# Side-chain changes in an antibody Fv designed against CitS

The target was CitS, a sensor protein from Halalkalibacterium halodurans, and the sequence used may represent a single domain. The site lay mainly on strands and their adjoining loops, where many acidic side chains accompany a few exposed hydrophobic ones.

Target sequence: AQTHEFSNKLNTISGFLQLGKIDEAVDFIQKERKIQQEWIHFFIERVNDPTVSAVLLGKISQAQELGIDVDIDPSSQLLTPLQERQQELLVTMIGNLLENAFDALLASGIENKKIYISFTDMGDDFIFEVEDNGPGIPPQLMESIFEEGFSTKEGTHRGFGLALVKKAVHELGGAIFLEEGELGGACFVLTIPKHE

Starting Fv: VH: EVQLVESGGGLVQPGGSLRLSCAASGFTFSNYAIHWVRQAPGKGLEWVARISWRGGYTRYADSVKGRFTISADTSKNTAYLQMNSLRAEDTAVYYCARGGFRYPLDYWGQGTLVTVSS VL: DIQMTQSPSSLSASVGDRVTITCRASQSIYSYVAWYQQKPGKAPKLLIYAASSLESGVPSRFSGSRSGTDFTLTISSLQPEDFATYYCQQYYSWPLTFGQGTKVEIK

Here is the predicted structure of the unmutated complex.
Amino acid sequence: AQTHEFSNKLNTISGFLQLGKIDEAVDFIQKERKIQQEWIHFFIERVNDPTVSAVLLGKISQAQELGIDVDIDPSSQLLTPLQERQQELLVTMIGNLLENAFDALLASGIENKKIYISFTDMGDDFIFEVEDNGPGIPPQLMESIFEEGFSTKEGTHRGFGLALVKKAVHELGGAIFLEEGELGGACFVLTIPKHE
Amino acid sequence: EVQLVESGGGLVQPGGSLRLSCAASGFTFSNYAIHWVRQAPGKGLEWVARISWRGGYTRYADSVKGRFTISADTSKNTAYLQMNSLRAEDTAVYYCARGGFRYPLDYWGQGTLVTVSS
Amino acid sequence: DIQMTQSPSSLSASVGDRVTITCRASQSIYSYVAWYQQKPGKAPKLLIYAASSLESGVPSRFSGSRSGTDFTLTISSLQPEDFATYYCQQYYSWPLTFGQGTKVEIK
């Protein structure tokens, strides 16, 4: 997946250079670096855990390659230190929630694929939300989506992704909820107590 | 110094339209959201709408959904509330405030009065 | 929508009194409660966030606490400048909702 998008960018740069359009090639490279730098700057200010930052940056990059527009609520913050086990499980949960959103959006066939991420540490709990503008989850399936091997009749989920999230958040004394979002798709909310 | 200044309030007939502005300064507004909160005369506070600067994500109270549109112009550091199909119950002082995802409304403007009357 | 039920609607107290205002959420909102002070003709001012954290520049006579879904604002020794209306607000879930307000009159 990354190879195709990377190759396209190299071809664009090569094309500008072959046509003698040096300034255009430089502008293209600078635009790509500026987008990366804006996300890095955000995470330096707002996320005090480098492992969580790396997972989020990696998933944002992956989403860009998949044609999925990802944004993060600008007031999001994770400045409270994570215990080692919290960090390990949170990274797993974030990764699986985002992969679930990618899978749902890619299977859906909608054109303007969007994901909105929000998180905070301002209360007694860490809270993470991942919302997409995909097909959503019918109410009758809400408990079933967390079972191992769950798959919809029209698509293949990873079978274990949401089940792993539920197990992980339970180990931390937290919970996962499915809520209504303004994007029209699924909105998963994780709550994790800061102290056990 | 963080400042929020509302403008654009006034008298308008039912069914009319009005656009409010919230000029922000003294902070990196791309890291926050702007909210509108209203207060009818002699009444309490009611949250109306919110926009994040990054990505332009919006949320609305049910009482205004479909009639009001919140927007932002980053080049002018200004948020807007377009109010259409106004009704008498929309009469209020409208405040803009800085906030975010599970983040308190930590700075407020002075408010601008909107009166919807025949 | 999460209801915030605030009480009392008004109270009268003397300078130096301890004042307690309560707010009950209709469901769990964790610690995502703010308290605001509003003086006549002015915008609200944030006093307390995250149920118990004091906003910068707010006098230490103000404090907040949480017990389950019950939240309390306390003014330990009421001062003349504390005449105002006080609002609780949940900011856990959309839409954001406020309590009805408590008018504090100083006598």

Binder residues are marked HC (heavy chain) or LC (light chain) and numbered sequentially along each chain; unmarked residues belong to CitS. All structures and outcomes came from a prediction model, so they are plausible estimates rather than measurements. Each step altered the best design so far, called the template.

## Step 1: HC R54S and LC A50K

Combining HC R54S with LC A50K made the Fv less likely to bind, by the model. In the starting design, HC R54 in CDR-H2 had rested against W39 and D71, while LC A50 in CDR-L2 had grazed M122. The variant could not be placed reliably on CitS, leaving the cause unclear, and the template was kept.

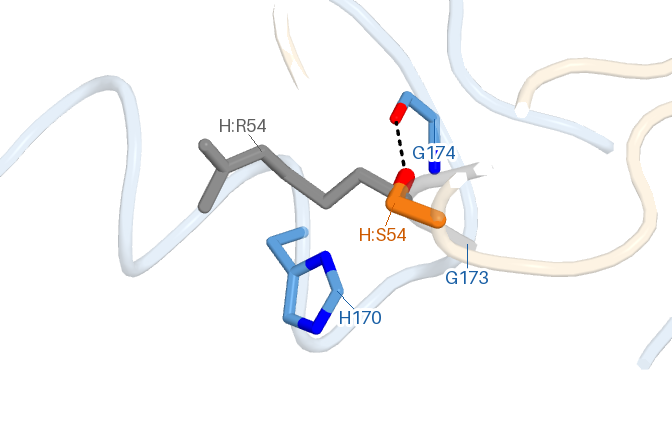
HC R54S near target H170, G173 and G174, with the old binder overlaid on the new pose, the old side chain gray, the new one orange and target residues blue. Each close-up shows one of several predicted models, with close polar atoms joined by dashes; the text follows the consensus of the predictions, so the two can differ.

## Step 2: HC R54S and LC S93R

With HC R54S and LC S93R, the design probably underperformed in silico. LC S93 in CDR-L3 had no lasting contact to lose, and the new pose was too uncertain to show whether arginine found an acidic partner. Neither change was kept.

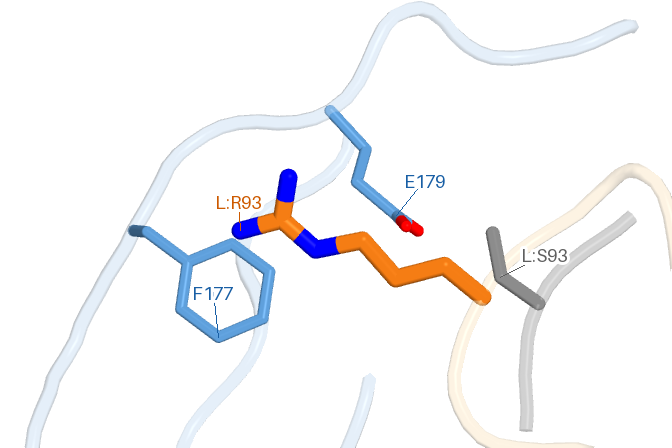
LC S93R with target F177 and E179.

## Step 3: HC R54S and LC S31K

Pairing HC R54S with LC S31K lowered the modelled likelihood of binding, so the template stood. LC S31 in CDR-L1 had lain against G123 and D124, hydrogen bonding to the latter. Lysine might complement that aspartate's charge but is much longer than serine, and no dependable pose emerged to show how it fitted.

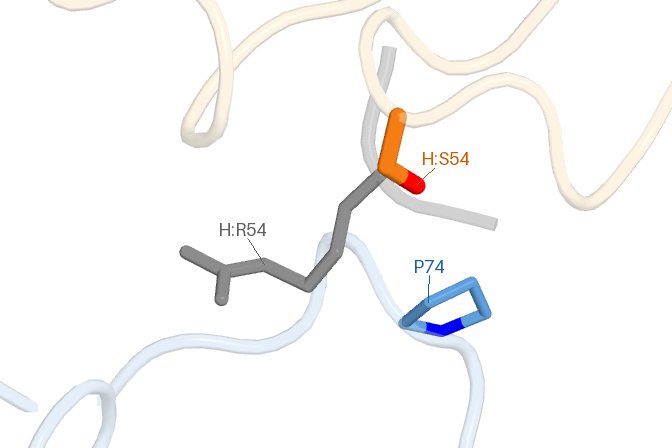
HC R54S near target P74, with the old binder overlaid on the new pose.

## Step 4: HC N31R/R54S

HC N31R/R54S underperformed the template in silico and was discarded. HC N31 in CDR-H1 had hydrogen bonded to E45 and formed a backbone hydrogen bond with R46. An arginine there may have been repelled by R46, although the variant's placement was unreliable. Since every step so far included HC R54S, its effect could not be separated from those of its partners.

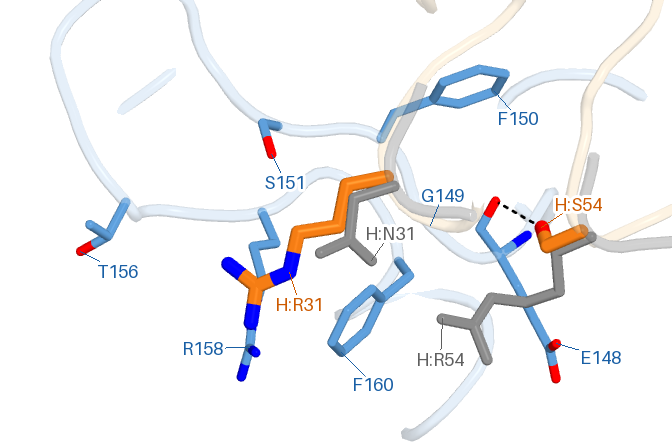
HC N31R/R54S near target E148, F150, R158 and F160, with the old binder overlaid on the new pose.

## Step 5: HC N31D/A33H/R54S and LC E55Q

The design carrying HC N31D/A33H/R54S and LC E55Q was far more likely to bind, by the model, and became the template. HC D31 formed a salt bridge with R46. HC H33 reached D73, touching it and hydrogen bonding to it where alanine had made no stable contact. The shortened HC S54 sat against P74, while LC position 55 had no persistent partner before or after.

Nearby contacts rearranged. HC R50 left D73 and Y116 for a salt bridge with E182, HC R102 gained one with E179, and HC Y57 replaced the backbone of HC G55 as a hydrogen-bond partner of D71. Better matching of polar groups plausibly explained the gain, but no single change could be credited. Serine at HC 54 was evidently acceptable in this setting.

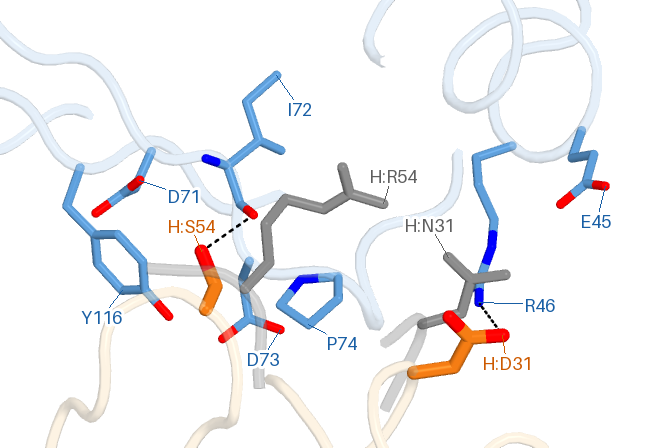
HC R54S and HC N31D with target E45, R46, D71, D73 and P74.

## Step 6: HC G55H/Y103W/L105F

HC G55H/Y103W/L105F underperformed in silico and was not carried forward. Where glycine had only brushed D71, HC H55 contacted and hydrogen bonded to both D71 and Y116. In CDR-H3, HC W103 kept the tyrosine's contact with M122, reached S75 and Q77, and hydrogen bonded to the S75 backbone. Neither residue at HC 105 engaged CitS steadily.

Meanwhile, HC S52 lost its hydrogen bond to Y116, and HC Y57 its bond to D71. The histidine may have merely taken over its neighbours' partners, but the contacts did not clearly explain the decline.

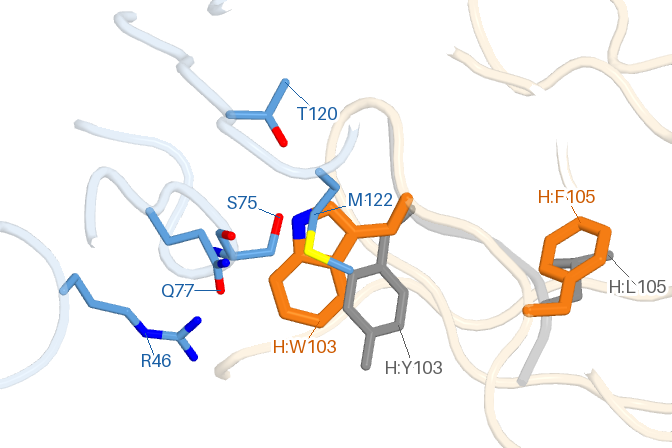
HC Y103W/L105F with target S75, Q77, T120 and M122.

## Step 7: HC W53P/Y103W

After HC W53P/Y103W, predicted binding was about as likely as before, and the template was retained. HC P53 met P74, whereas the original tryptophan had lacked a regular partner. HC W103 again touched M122 and bonded to the S75 backbone. These additions may have been offset, since HC S54 left P74 and the hydrogen bonds from HC S52 to Y116 and HC Y57 to D71 disappeared.

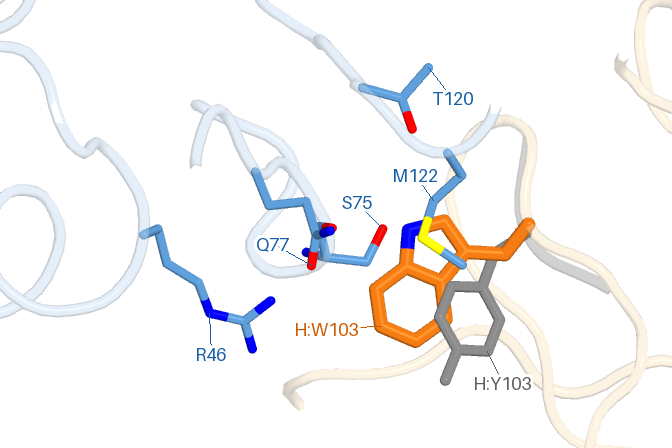
HC Y103W with target S75, Q77 and M122.

## Step 8: HC D31N/G55K and LC S53Y/Y91H

Together, HC D31N/G55K and LC S53Y/Y91H slightly outperformed the template in silico, and all were adopted. The restored HC N31 still touched R46 but gave up the salt bridge, while HC K55 formed a new one with D71. LC Y53 hydrogen bonded to D124, which the shorter serine had not engaged, and LC H91 made a new, glancing contact with M122. HC Y103 also gained hydrogen bonds to Q77 and the S75 backbone. The added polar contacts may have outweighed the lost charge pair, though their contributions were not isolated.

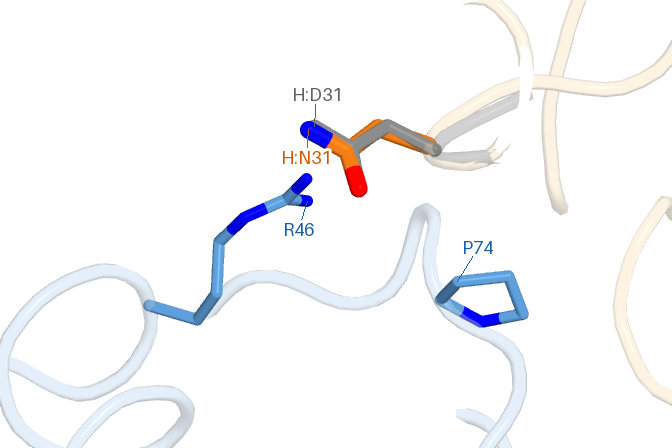
HC D31N with target R46 and P74.

## Step 9: HC Y103W

On its own, HC Y103W performed about the same as the template in silico and was not kept. Tryptophan lay against S75 and M122 as tyrosine had, but lacked its hydrogen bonds to Q77 and the S75 backbone. This suggested that aromatic packing mattered more here than those particular bonds.

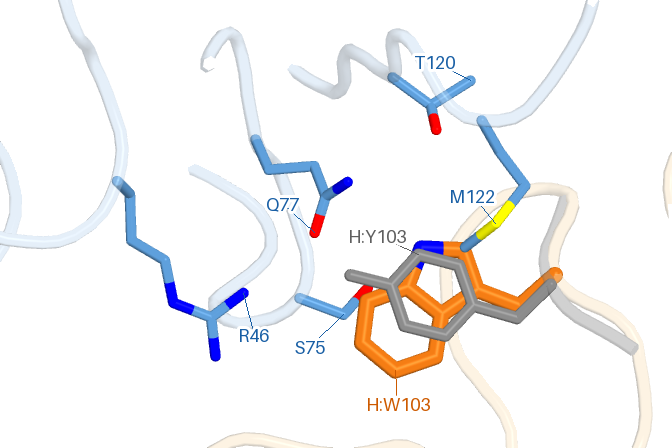
HC Y103W with target R46, S75, Q77, T120 and M122.

## Step 10: HC K55H

The single change HC K55H left the Fv slightly less likely to bind, by the model, so lysine stayed. Histidine remained against D71 but replaced the salt bridge with a hydrogen bond, as suits a mostly uncharged side chain. HC Y57 lost its bond to D71, and HC Y103 its bond to the S75 backbone. Any of these differences could have contributed in this template.

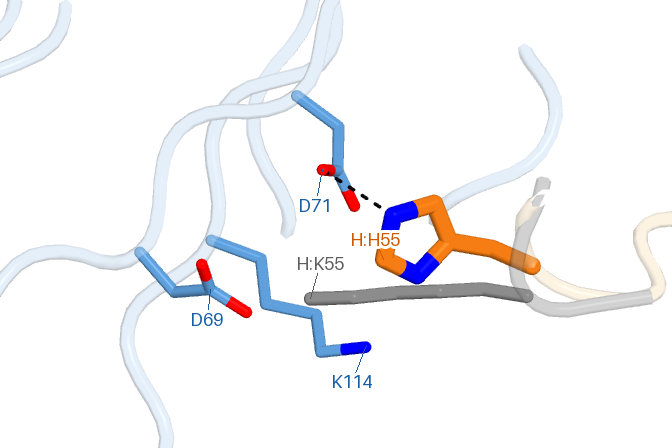
HC K55H with target D69, D71 and K114.

## Step 11: HC Y57E and LC Y32N

HC Y57E with LC Y32N underperformed by a wide margin in silico and was rejected. HC Y57 had rested on Y116 and L183 and hydrogen bonded to D71. LC Y32 had covered T120, M122, G123 and I127 while bonding to the backbones of G123 and D125. The model found no trustworthy arrangement for the variant. Removing both rings presumably cost substantial packing, and glutamate may have been repelled by the acidic surface, but the blame could not be divided between the changes.

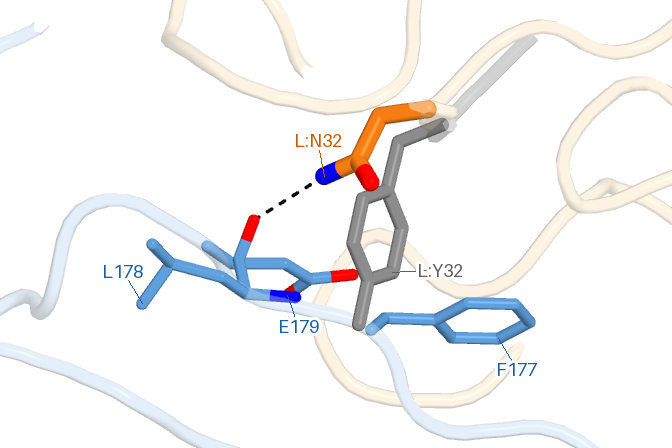
LC Y32N near target F177, L178 and E179, with the old binder overlaid on the new pose.

## Step 12: HC K55H/Y103W

By the model, HC K55H/Y103W made binding slightly more likely, and this variant became the template. HC H55 touched D71 without a salt bridge, and HC W103 lay on S75 and M122 without the tyrosine's hydrogen bonds. HC Y57 gained contact with E182 and lost its bond to D71. Neither change had helped alone, and the contacts offered no clear reason why the pair did.

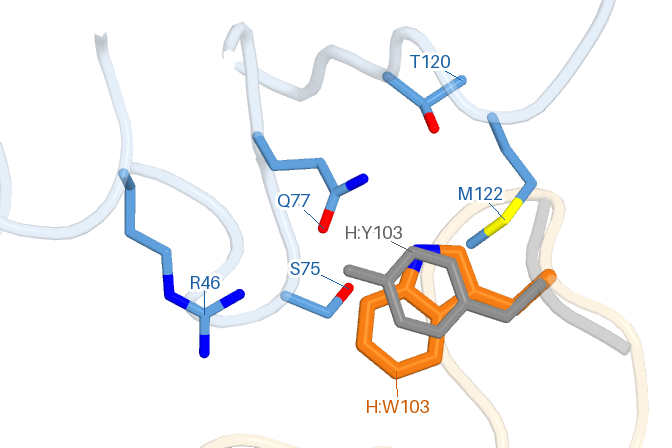
HC Y103W with target S75, Q77, T120 and M122.

## Step 13: HC L105F

HC L105F made no appreciable difference in silico, and leucine was retained. Neither side chain held a contact with CitS, which may explain the tolerance. Small shifts elsewhere, including a new hydrogen bond from HC H55 to Y116 and the loss of contact between LC Y32 and M122, brought no net benefit.

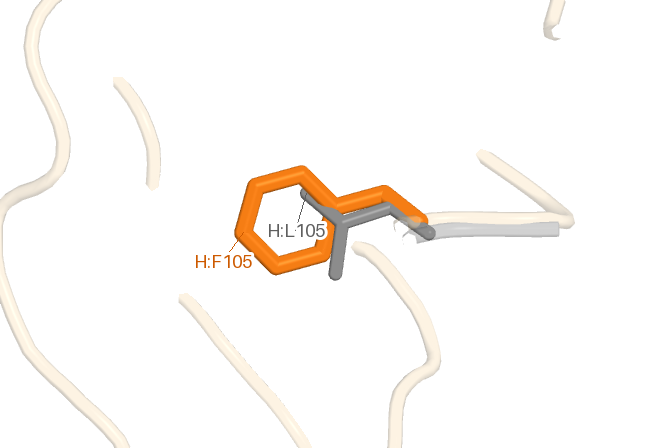
HC L105F, with no target residue near enough to be drawn.

## Step 14: HC W53P/H55G

The HC W53P/H55G variant roughly matched the template in silico and did not replace it. Proline again added contact with P74, while glycine kept only a faint touch on D71. HC Y57 gained hydrogen bonds to D71 and K114. CDR-H2 thus appeared to have several comparable ways of meeting this edge of the site.

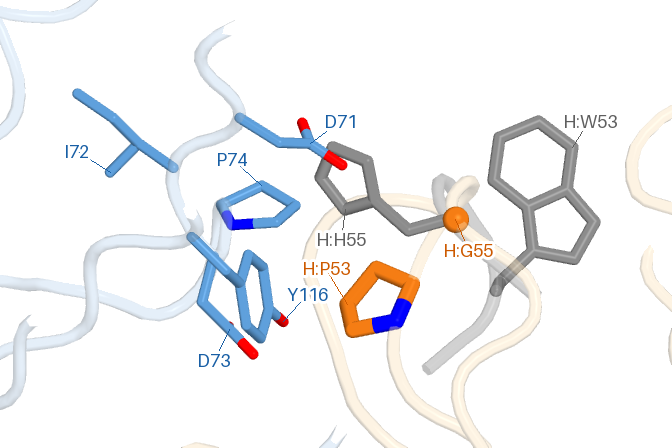
HC W53P/H55G with target D71, D73, P74 and Y116.

## Step 15: HC N31D and LC L96R

Introducing HC N31D and LC L96R left the modelled likelihood of binding essentially unchanged, and the template stood. HC N31 had only skimmed R46, P74 and S75. Aspartate formed a salt bridge with R46 and a backbone-to-backbone hydrogen bond with S75, but it also approached the negative charge of E45, which may have cancelled the benefit. Neither leucine nor arginine at LC 96 consistently reached CitS.

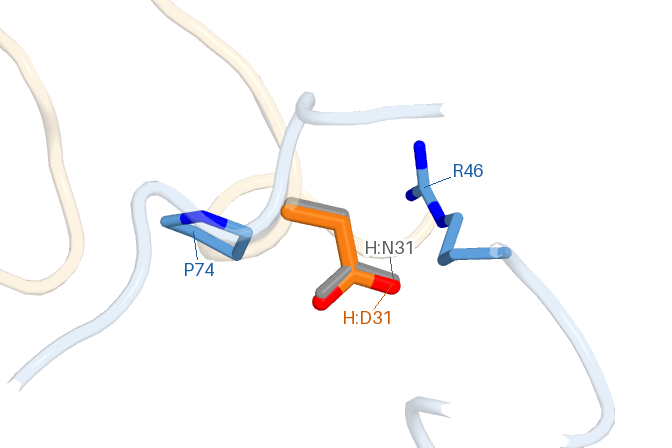
HC N31D with target R46 and P74.

## The resulting design

The best design was that of step 12, which carried HC A33H/R54S/G55H/Y103W and LC S53Y/E55Q/Y91H relative to the start. It far outperformed the starting Fv in silico, and its interface was predicted with confidence.

Final Fv: VH: EVQLVESGGGLVQPGGSLRLSCAASGFTFSNYHIHWVRQAPGKGLEWVARISWSHGYTRYADSVKGRFTISADTSKNTAYLQMNSLRAEDTAVYYCARGGFRWPLDYWGQGTLVTVSS VL: DIQMTQSPSSLSASVGDRVTITCRASQSIYSYVAWYQQKPGKAPKLLIYAASYLQSGVPSRFSGSRSGTDFTLTISSLQPEDFATYYCQQHYSWPLTFGQGTKVEIK

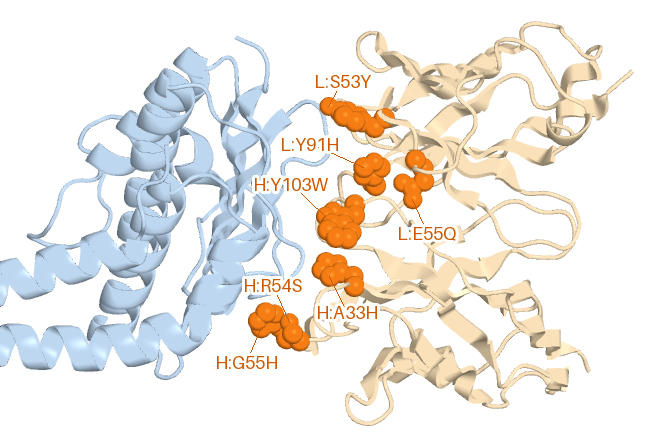
The whole final complex, with CitS pale blue, the binder pale orange and side chains that differ from the start as orange spheres.

## What CitS asked of a binder

The predictions favored aromatic side chains over the patch formed by T120, M122 and I127. HC F101 lay across the strands, HC W103 and HC P104 met M122, and tyrosines at LC 32, 49 and 92 completed the cover. Tyrosines also suited the margins, where a ring can pack and a hydroxyl can bond: HC Y57 at Y116 and L183, LC Y30 at T191, and LC Y53 at D124.

Around this patch, the favored designs met acidic residues with positive charges or hydrogen-bond donors. HC R50 and HC R59 paired with E182, HC R102 with E129 and E179, HC H33 with D73, and LC S31 with D124. There was latitude at HC 31 (asparagine or aspartate), HC 55 (glycine, lysine or histidine) and HC 103 (tyrosine or tryptophan), depending on the accompanying changes.

The predictions argued most strongly against replacing HC Y57 and LC Y32 together with smaller polar or acidic residues. Long basic side chains at HC 31, LC 31, LC 50 and probably LC 93 were also disfavored, although each was tried only alongside HC R54S. Even on this acidic surface, the model appeared to favor positive charge only where it had a well-placed partner.